# Fitting an antibody to a charged helical surface

The site on this Agrococcus envelope stress response protein, a member of the Asp23/Gls24 family, posed a mixed chemical problem. Its helices displayed arginines and glutamates beside small hydrophobic patches, so a binder had to cover nonpolar surface while accommodating charges of both signs. None of these binders was made or assayed, and all structures and binding effects are predictions.

Target: MTEGQQRVECGGRTSISARSLHAIATRLASEAARTRDSDVSLNLSDDNGLLRAAVRLPLAVAPLGQPVMERAHGIRTAITEGMQRFADRAVSAVDVRFEGVNLPQERRVR

Starting antibody Fv: VH: EVQLVQSGPELKKPGASVKVSCKASGYNFTDYDLNWVRQAPGQGLEWMGWIDSLTGEPTYADDFKGRFVFSLDTSVSTAYLQISSLKAEDTAVYYCERGPIFDNWGQGTLVTVSS VL: DIQVTQSPSSLSASVGDRVTITCITSTDVDTEVNWYQQKPGKVPKLLISGKFLRYPGVPSRFSGSGSGTDFTLTISSLQPEDVATYYCLQKYGDLSTFGQGTKVEIK

Numbering runs sequentially along each chain. Binder residues carry VH or VL, and unprefixed residues belong to the target. Each step was compared with the current lead, initially the starting Fv.

## Step 1

VH p.Pro100Asn and VH p.Ile101Met changed CDR-H3, where the proline grazed Glu31 and the isoleucine lay against Leu28, Glu31 and Phe86. The calculation strongly favored the pair, which became the current lead.

In a shifted pose, the methionine kept those contacts and reached Arg27, while the asparagine only brushed the target. VL Glu32 gained a salt bridge to Arg27. A more flexible loop or side chain may have fitted better, but their contributions could not be separated.

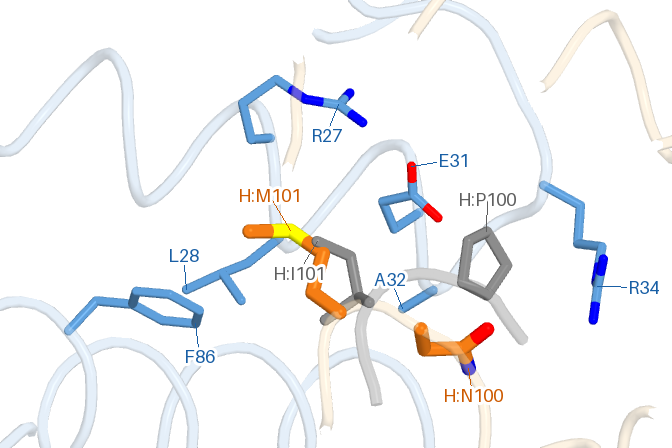
VH p.Pro100Asn and p.Ile101Met near Arg27, Leu28, Glu31 and Phe86, with old side chains gray, new ones orange and target residues blue. Dashes in these pictures mark polar contacts in a single prediction; a bond that most other predictions lack is treated as absent in the text.

## Step 2

VL p.Phe52Glu replaced a ring touching Glu3, and VL p.Leu53Ile altered a contact with Ile24 and Phe86. Predicted binding was essentially unchanged, and the current lead stayed.

The glutamate found no lasting partner, whereas the isoleucine added Arg27. The pose moved and VL Glu32 lost its salt bridge, so gains and losses may have cancelled.

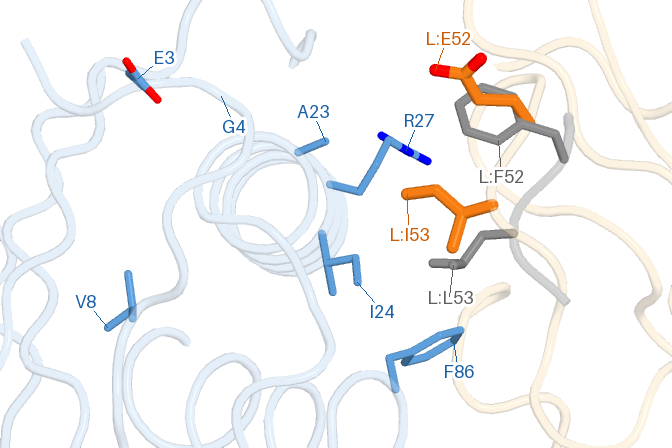
VL p.Phe52Glu and p.Leu53Ile with Glu3, Ile24, Arg27 and Phe86.

## Step 3

VH p.Asn100His came with VL p.Tyr55Arg. The asparagine had skimmed Glu31 and Arg34; the tyrosine had packed against Arg85 and Phe86 and hydrogen-bonded to Arg85. By the model, this variant was far less likely to bind.

The histidine made a backbone hydrogen bond to Glu31, but the new arginine sat beside Arg85. Repulsion there plausibly contributed.

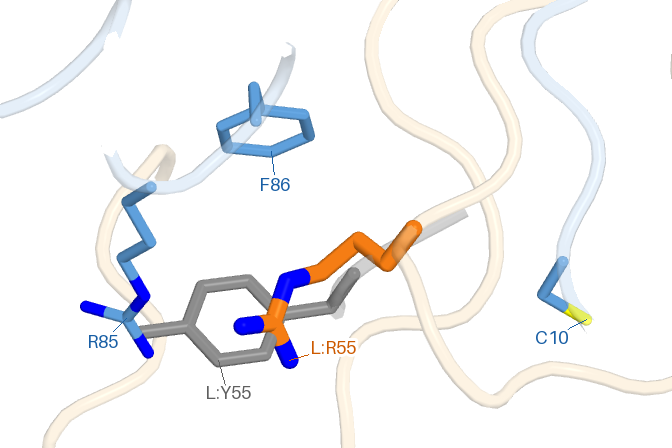
VL p.Tyr55Arg beside Arg85 and Phe86.

## Step 4

VH p.Phe102Leu removed a ring lying on Glu81, Gly82 and Arg85, while VL p.Leu53Ile revisited the contact with Ile24 and Phe86. Together they were predicted to destabilize the complex greatly.

The leucine retained only Arg85, and the isoleucine again added Arg27. Since the latter substitution had appeared in a neutral pair, the ring was the likelier loss: glycine leaves a flat opening on a helix that suits an aromatic face.

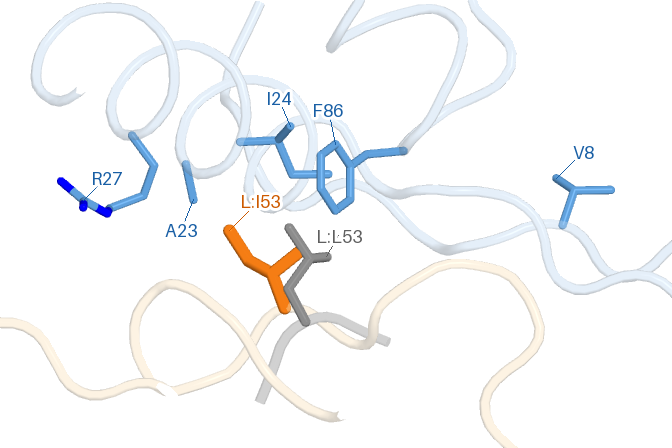
VL p.Leu53Ile with Ile24, Arg27 and Phe86.

## Step 5

VH p.Leu54Glu changed a residue resting on Pro67, Glu70 and Arg71, and VL p.Asp30Gln removed a salt bridge to Arg36. The calculation strongly disfavored them.

No reliable binding arrangement emerged, so new contacts could not be read. An acid beside Glu70 may have been a poor replacement for nonpolar packing.

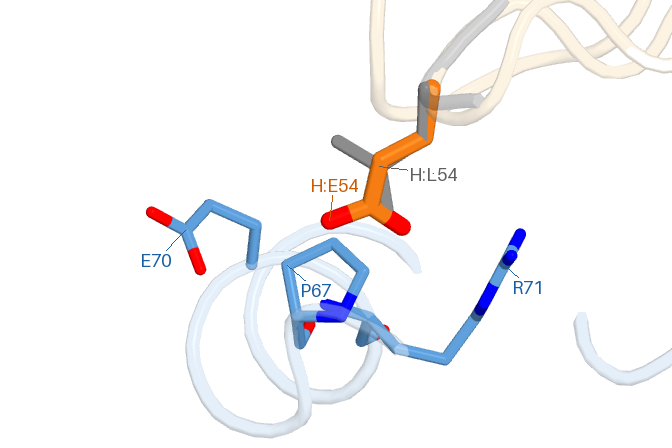
VH p.Leu54Glu laid onto the earlier design's pose, near Pro67, Glu70 and Arg71.

## Step 6

VH p.Tyr32Leu was paired with VL p.Asp30Leu. The tyrosine had covered Thr77 and Ala78 and hydrogen-bonded to Glu81; the aspartate had paired with Arg36. The model judged the variant less likely to bind.

VH Leu32 reached only Ala78, and VL Leu30 had no stable contact. Either reduced helix coverage or the missing charge pair could have been responsible.

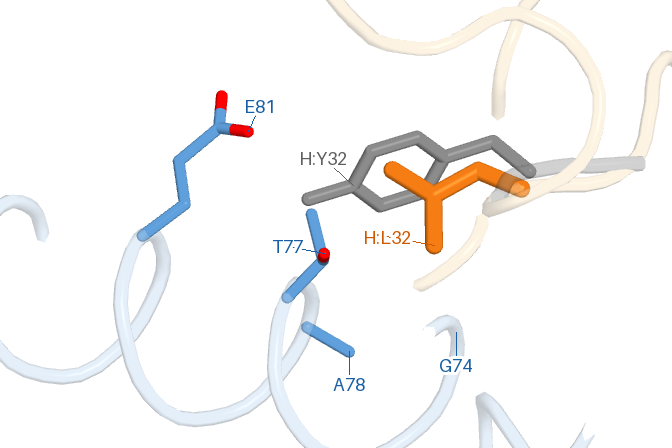
VH p.Tyr32Leu with Thr77, Ala78 and Glu81.

## Step 7

VH p.Tyr32Phe, VH p.Leu54Ile and VL p.Pro56Ile were combined. The old residues had touched, respectively, Thr77, Ala78 and Glu81; Pro67, Glu70 and Arg71; and Arg85 and Phe86. The trio was predicted to stabilize the complex and became the current lead.

The phenylalanine covered the same stretch without a hydroxyl, VH Ile54 kept the leucine's partners, and VL Ile56 rested on Arg85. As the pose shifted, VH Arg98 escaped the like charge of Arg85, and VL Asp30 lost its salt bridge. That bridge and the tyrosine's hydrogen bond thus appeared dispensable, although no single substitution could be credited.

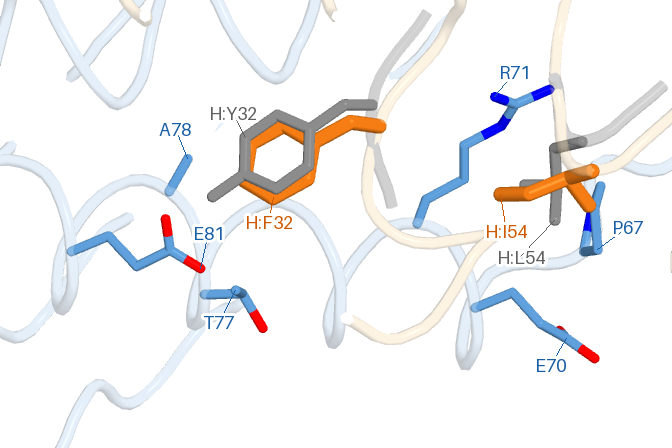
VH p.Tyr32Phe and p.Leu54Ile with Pro67, Glu70, Arg71, Thr77, Ala78 and Glu81.

## Step 8

VH p.Trp50Tyr changed the ring against Arg34, VH p.Arg98Lys the salt-bridge partner of Glu81, and VL p.Tyr92Gly a contact with Arg110. This set was disfavored by the calculation.

The new tyrosine still met Arg34, but the lysine scarcely reached Glu81 and the glycine held nothing. VH Phe32 also left Glu81. Keeping a positive charge apparently did not preserve arginine's reach and geometry.

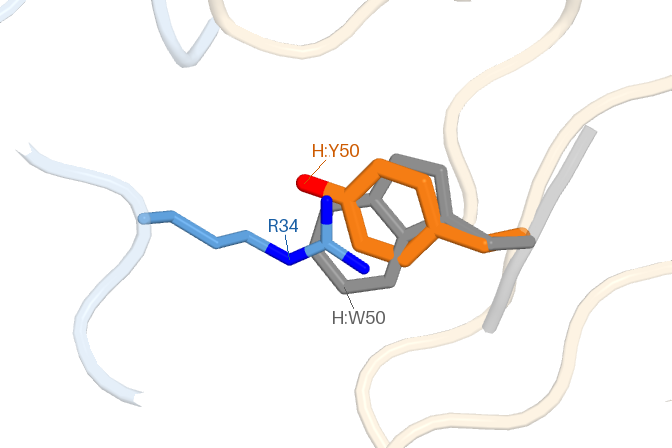
VH p.Trp50Tyr beside Arg34.

## Step 9

VH p.Ile54Asp altered the contact with Pro67, Glu70 and Arg71, while VL p.Arg54Val replaced a residue that only skirted Arg85 and Phe86. Binding became much less likely, by the model.

The variant could not be placed with confidence. The echo of step 5 suggested that this patch resisted acids despite Arg71, which VH Asp52 already engaged, though neither acid was tried alone.

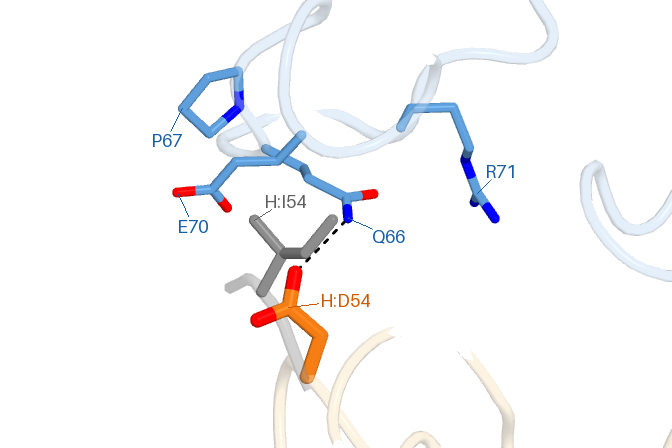
VH p.Ile54Asp with Pro67, Glu70 and Arg71.

## Step 10

VL p.Tyr55Asn took the ring off Arg85 and Phe86, and VL p.Leu95Gln changed a residue with no persistent contact. The pair was predicted to destabilize the complex.

The asparagine made only glancing contact, and the glutamine stayed unengaged. As in step 3, an aromatic face seemed better suited to the arginine and phenylalanine.

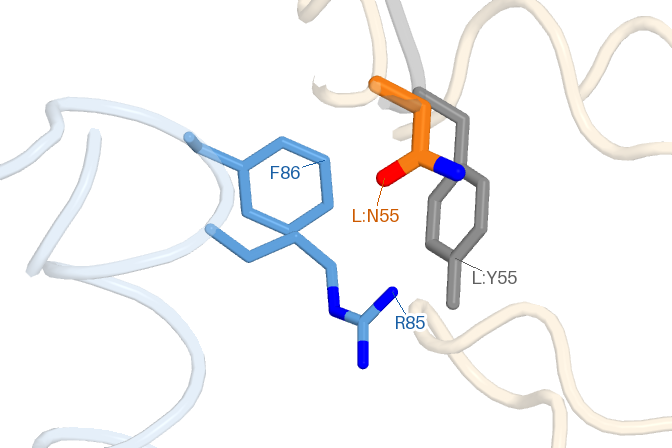
VL p.Tyr55Asn near Arg85 and Phe86.

## Step 11

VH p.Asn100Arg lengthened a side chain that lightly touched Glu31 and Ala32; VL p.Thr31His changed one without a steady partner. The calculation favored this variant, and it became the current lead.

The arginine packed against Glu31 and formed a salt bridge with it, despite nearby Arg34. The histidine remained unengaged, making the new charge pair the likelier explanation.

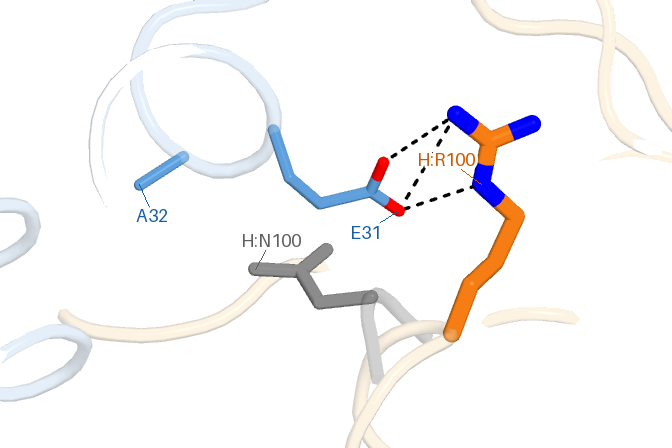
VH p.Asn100Arg with Glu31 and Ala32.

## Step 12

VH p.Phe32Glu, VH p.Glu57Tyr and VL p.Phe52Leu came together. The VH ring had covered Thr77, Ala78 and Glu81, the glutamate had grazed Arg108, and the VL ring had touched Glu3 and Gly4. A large destabilization was predicted.

VH Glu32 only brushed Ala78, the other new residues held no contacts, and the pose shifted. Trading a ring for an acid near Glu81 probably hurt, especially as VL Phe52 had seemed replaceable in step 2.

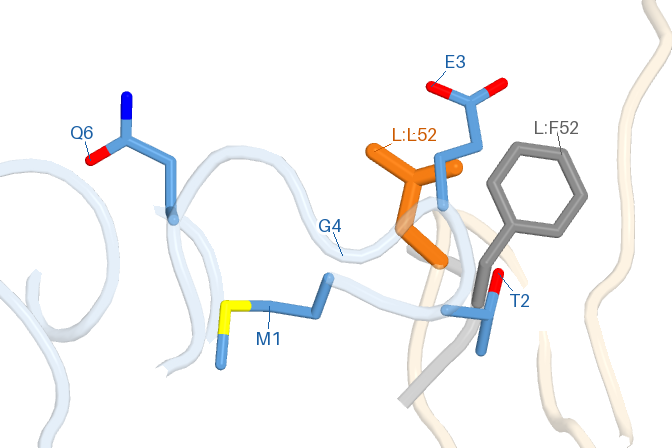
VL p.Phe52Leu near Glu3 and Gly4.

## Step 13

VH p.Asp31Arg reversed a charge that lay over Gly74 and hydrogen-bonded to His73 and Thr77. VL p.Leu95Lys replaced a faint contact with Arg110. The calculation heavily disfavored the result.

The arginine kept the packing and the Thr77 bond but lost the His73 bond, and the lysine had no partner. The pose moved, bringing VL Lys51 into a salt bridge with Asp37. A short acceptor may have suited His73 better, though the contacts hardly explained so large a drop.

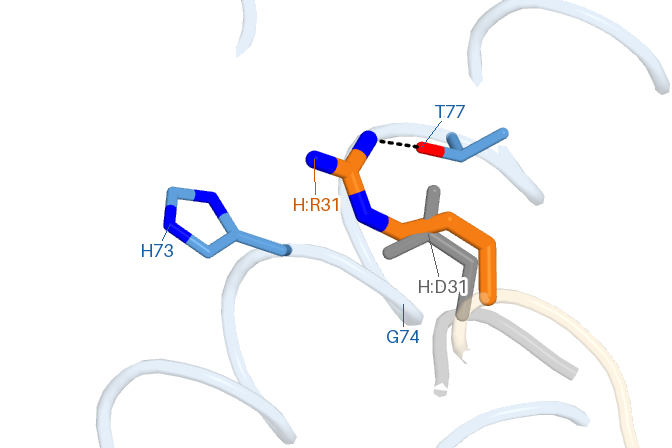
VH p.Asp31Arg with His73, Gly74 and Thr77.

## Step 14

VL p.Lys51Ala shortened an unengaged side chain, and VL p.Leu53Ile changed the residue against Gln6, Ile24 and Phe86. This design was less likely to bind, by the model.

The alanine made no contact, the isoleucine lost Gln6, and VH Arg100 packed less against Glu31. These small changes left the cause uncertain.

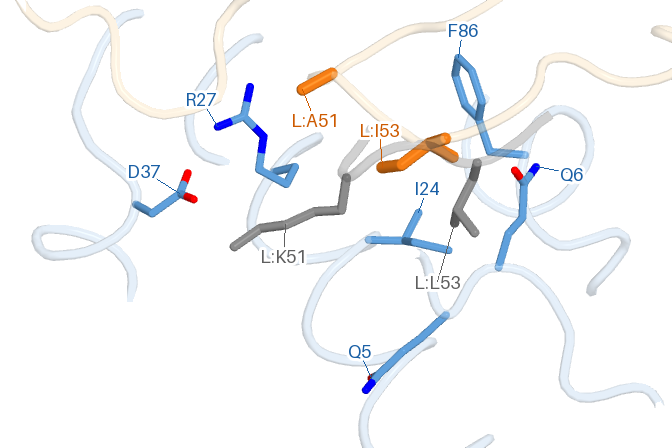
VL p.Lys51Ala and p.Leu53Ile with Gln6, Ile24, Asp37 and Phe86.

## Step 15

VH p.Asp33Asn and VH p.Arg100Tyr neutralized the salt-bridge partners of Arg34 and Glu31, respectively. The calculation disfavored the pair.

Each replacement only grazed the former partner. Polar groups apparently could not stand in for charge, though the cost could not be divided between the positions.

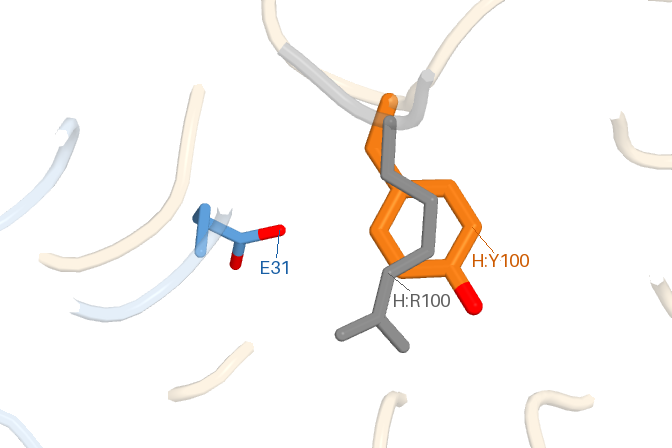
VH p.Arg100Tyr beside Glu31.

## Step 16

VH p.Met101His, VL p.Phe52Asn and VL p.Ile56Trp were combined. The methionine had touched Leu28, Glu31 and Phe86, and the phenylalanine Glu3 and Gly4. The isoleucine had rested on Arg85, with a hydrogen bond between their backbones. The complex was predicted to be greatly destabilized.

The histidine lost Phe86 and the asparagine was unengaged. In a shifted pose, the tryptophan met Arg13, Phe86 and Asp88, and its backbone bond moved to Phe86. These peripheral gains perhaps could not offset a more polar residue at the hydrophobic center.

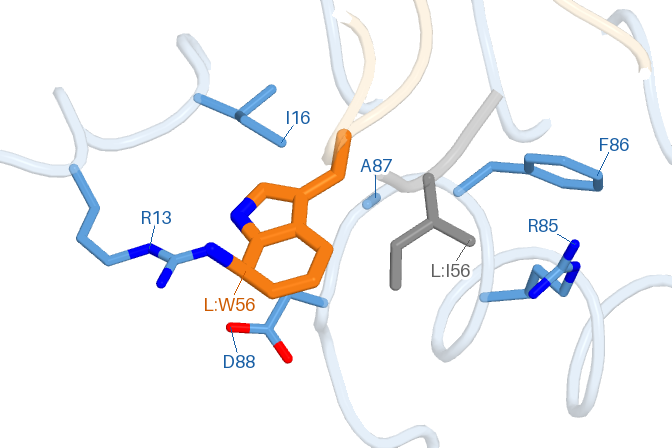
VL p.Ile56Trp with Arg13, Arg85, Phe86 and Asp88, the old binder laid onto the new pose.

## Step 17

VH p.Glu57Arg changed a marginal contact with Arg108, VH p.Arg100Lys the partner of Glu31, and VL p.Ser49Asp a framework residue against Phe86. By the model, the variant was far less likely to bind.

The new arginine found no partner, and the lysine lost the salt bridge. The aspartate paired with Arg27 but sat near Glu31, while the pose shifted and VL Ile56 lost its backbone bond. One new charge pair probably could not repay this disruption.

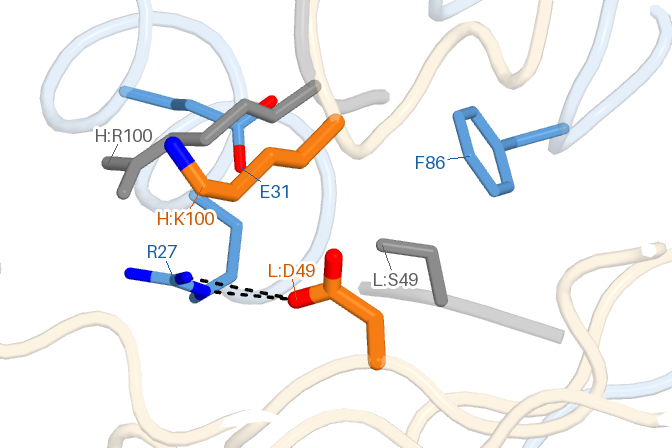
VH p.Arg100Lys and VL p.Ser49Asp with Arg27, Glu31 and Phe86.

## The resulting design

The lead from step 11 was best overall, with a confidently modelled interface, and was strongly favored by the calculation over the start. It carried VH p.Tyr32Phe, p.Leu54Ile, p.Pro100Arg and p.Ile101Met, plus VL p.Thr31His and p.Pro56Ile.

Final sequence: VH: EVQLVQSGPELKKPGASVKVSCKASGYNFTDFDLNWVRQAPGQGLEWMGWIDSITGEPTYADDFKGRFVFSLDTSVSTAYLQISSLKAEDTAVYYCERGRMFDNWGQGTLVTVSS VL: DIQVTQSPSSLSASVGDRVTITCITSTDVDHEVNWYQQKPGKVPKLLISGKFLRYIGVPSRFSGSGSGTDFTLTISSLQPEDVATYYCLQKYGDLSTFGQGTKVEIK

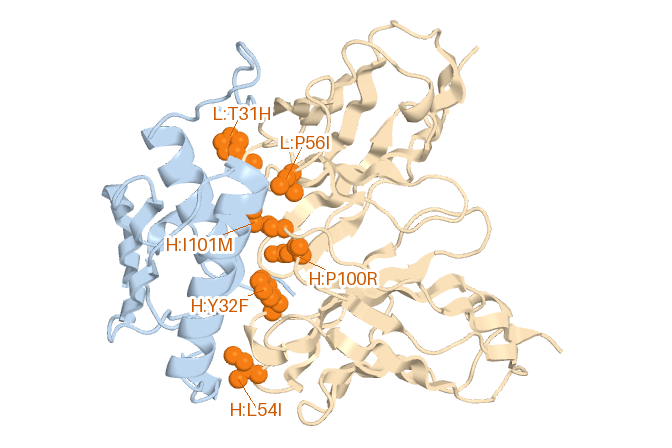
The whole final complex, with the target pale blue, the binder pale orange and side chains differing from the start as orange spheres.

## What this target wants from a binder

The predictions favored nonpolar cover for the patch of Ile24, Leu28 and Phe86, supplied by VH Met101 and VL Leu53. They favored aromatic rings at VH 32 and VH 102 along the helix from Thr77 to Gly82, and at VL 55 against Arg85 and Phe86. Aliphatic side chains suited VH 54, beside Pro67, and VL 56, on Arg85.

Around this packing, the preferred designs placed VH Arg98 and Arg100 against Glu81 and Glu31, and VH Asp33 and Asp52 against Arg34 and Arg71. VH Asp31 hydrogen-bonded to His73 and Thr77.

The predictions argued against acids at VH 32 or VH 54, a positive charge at VL 55 or VH 31, leucine or asparagine in place of the central rings, and lysine in place of either arginine. Because substitutions always came in groups, each of these preferences remained an inference.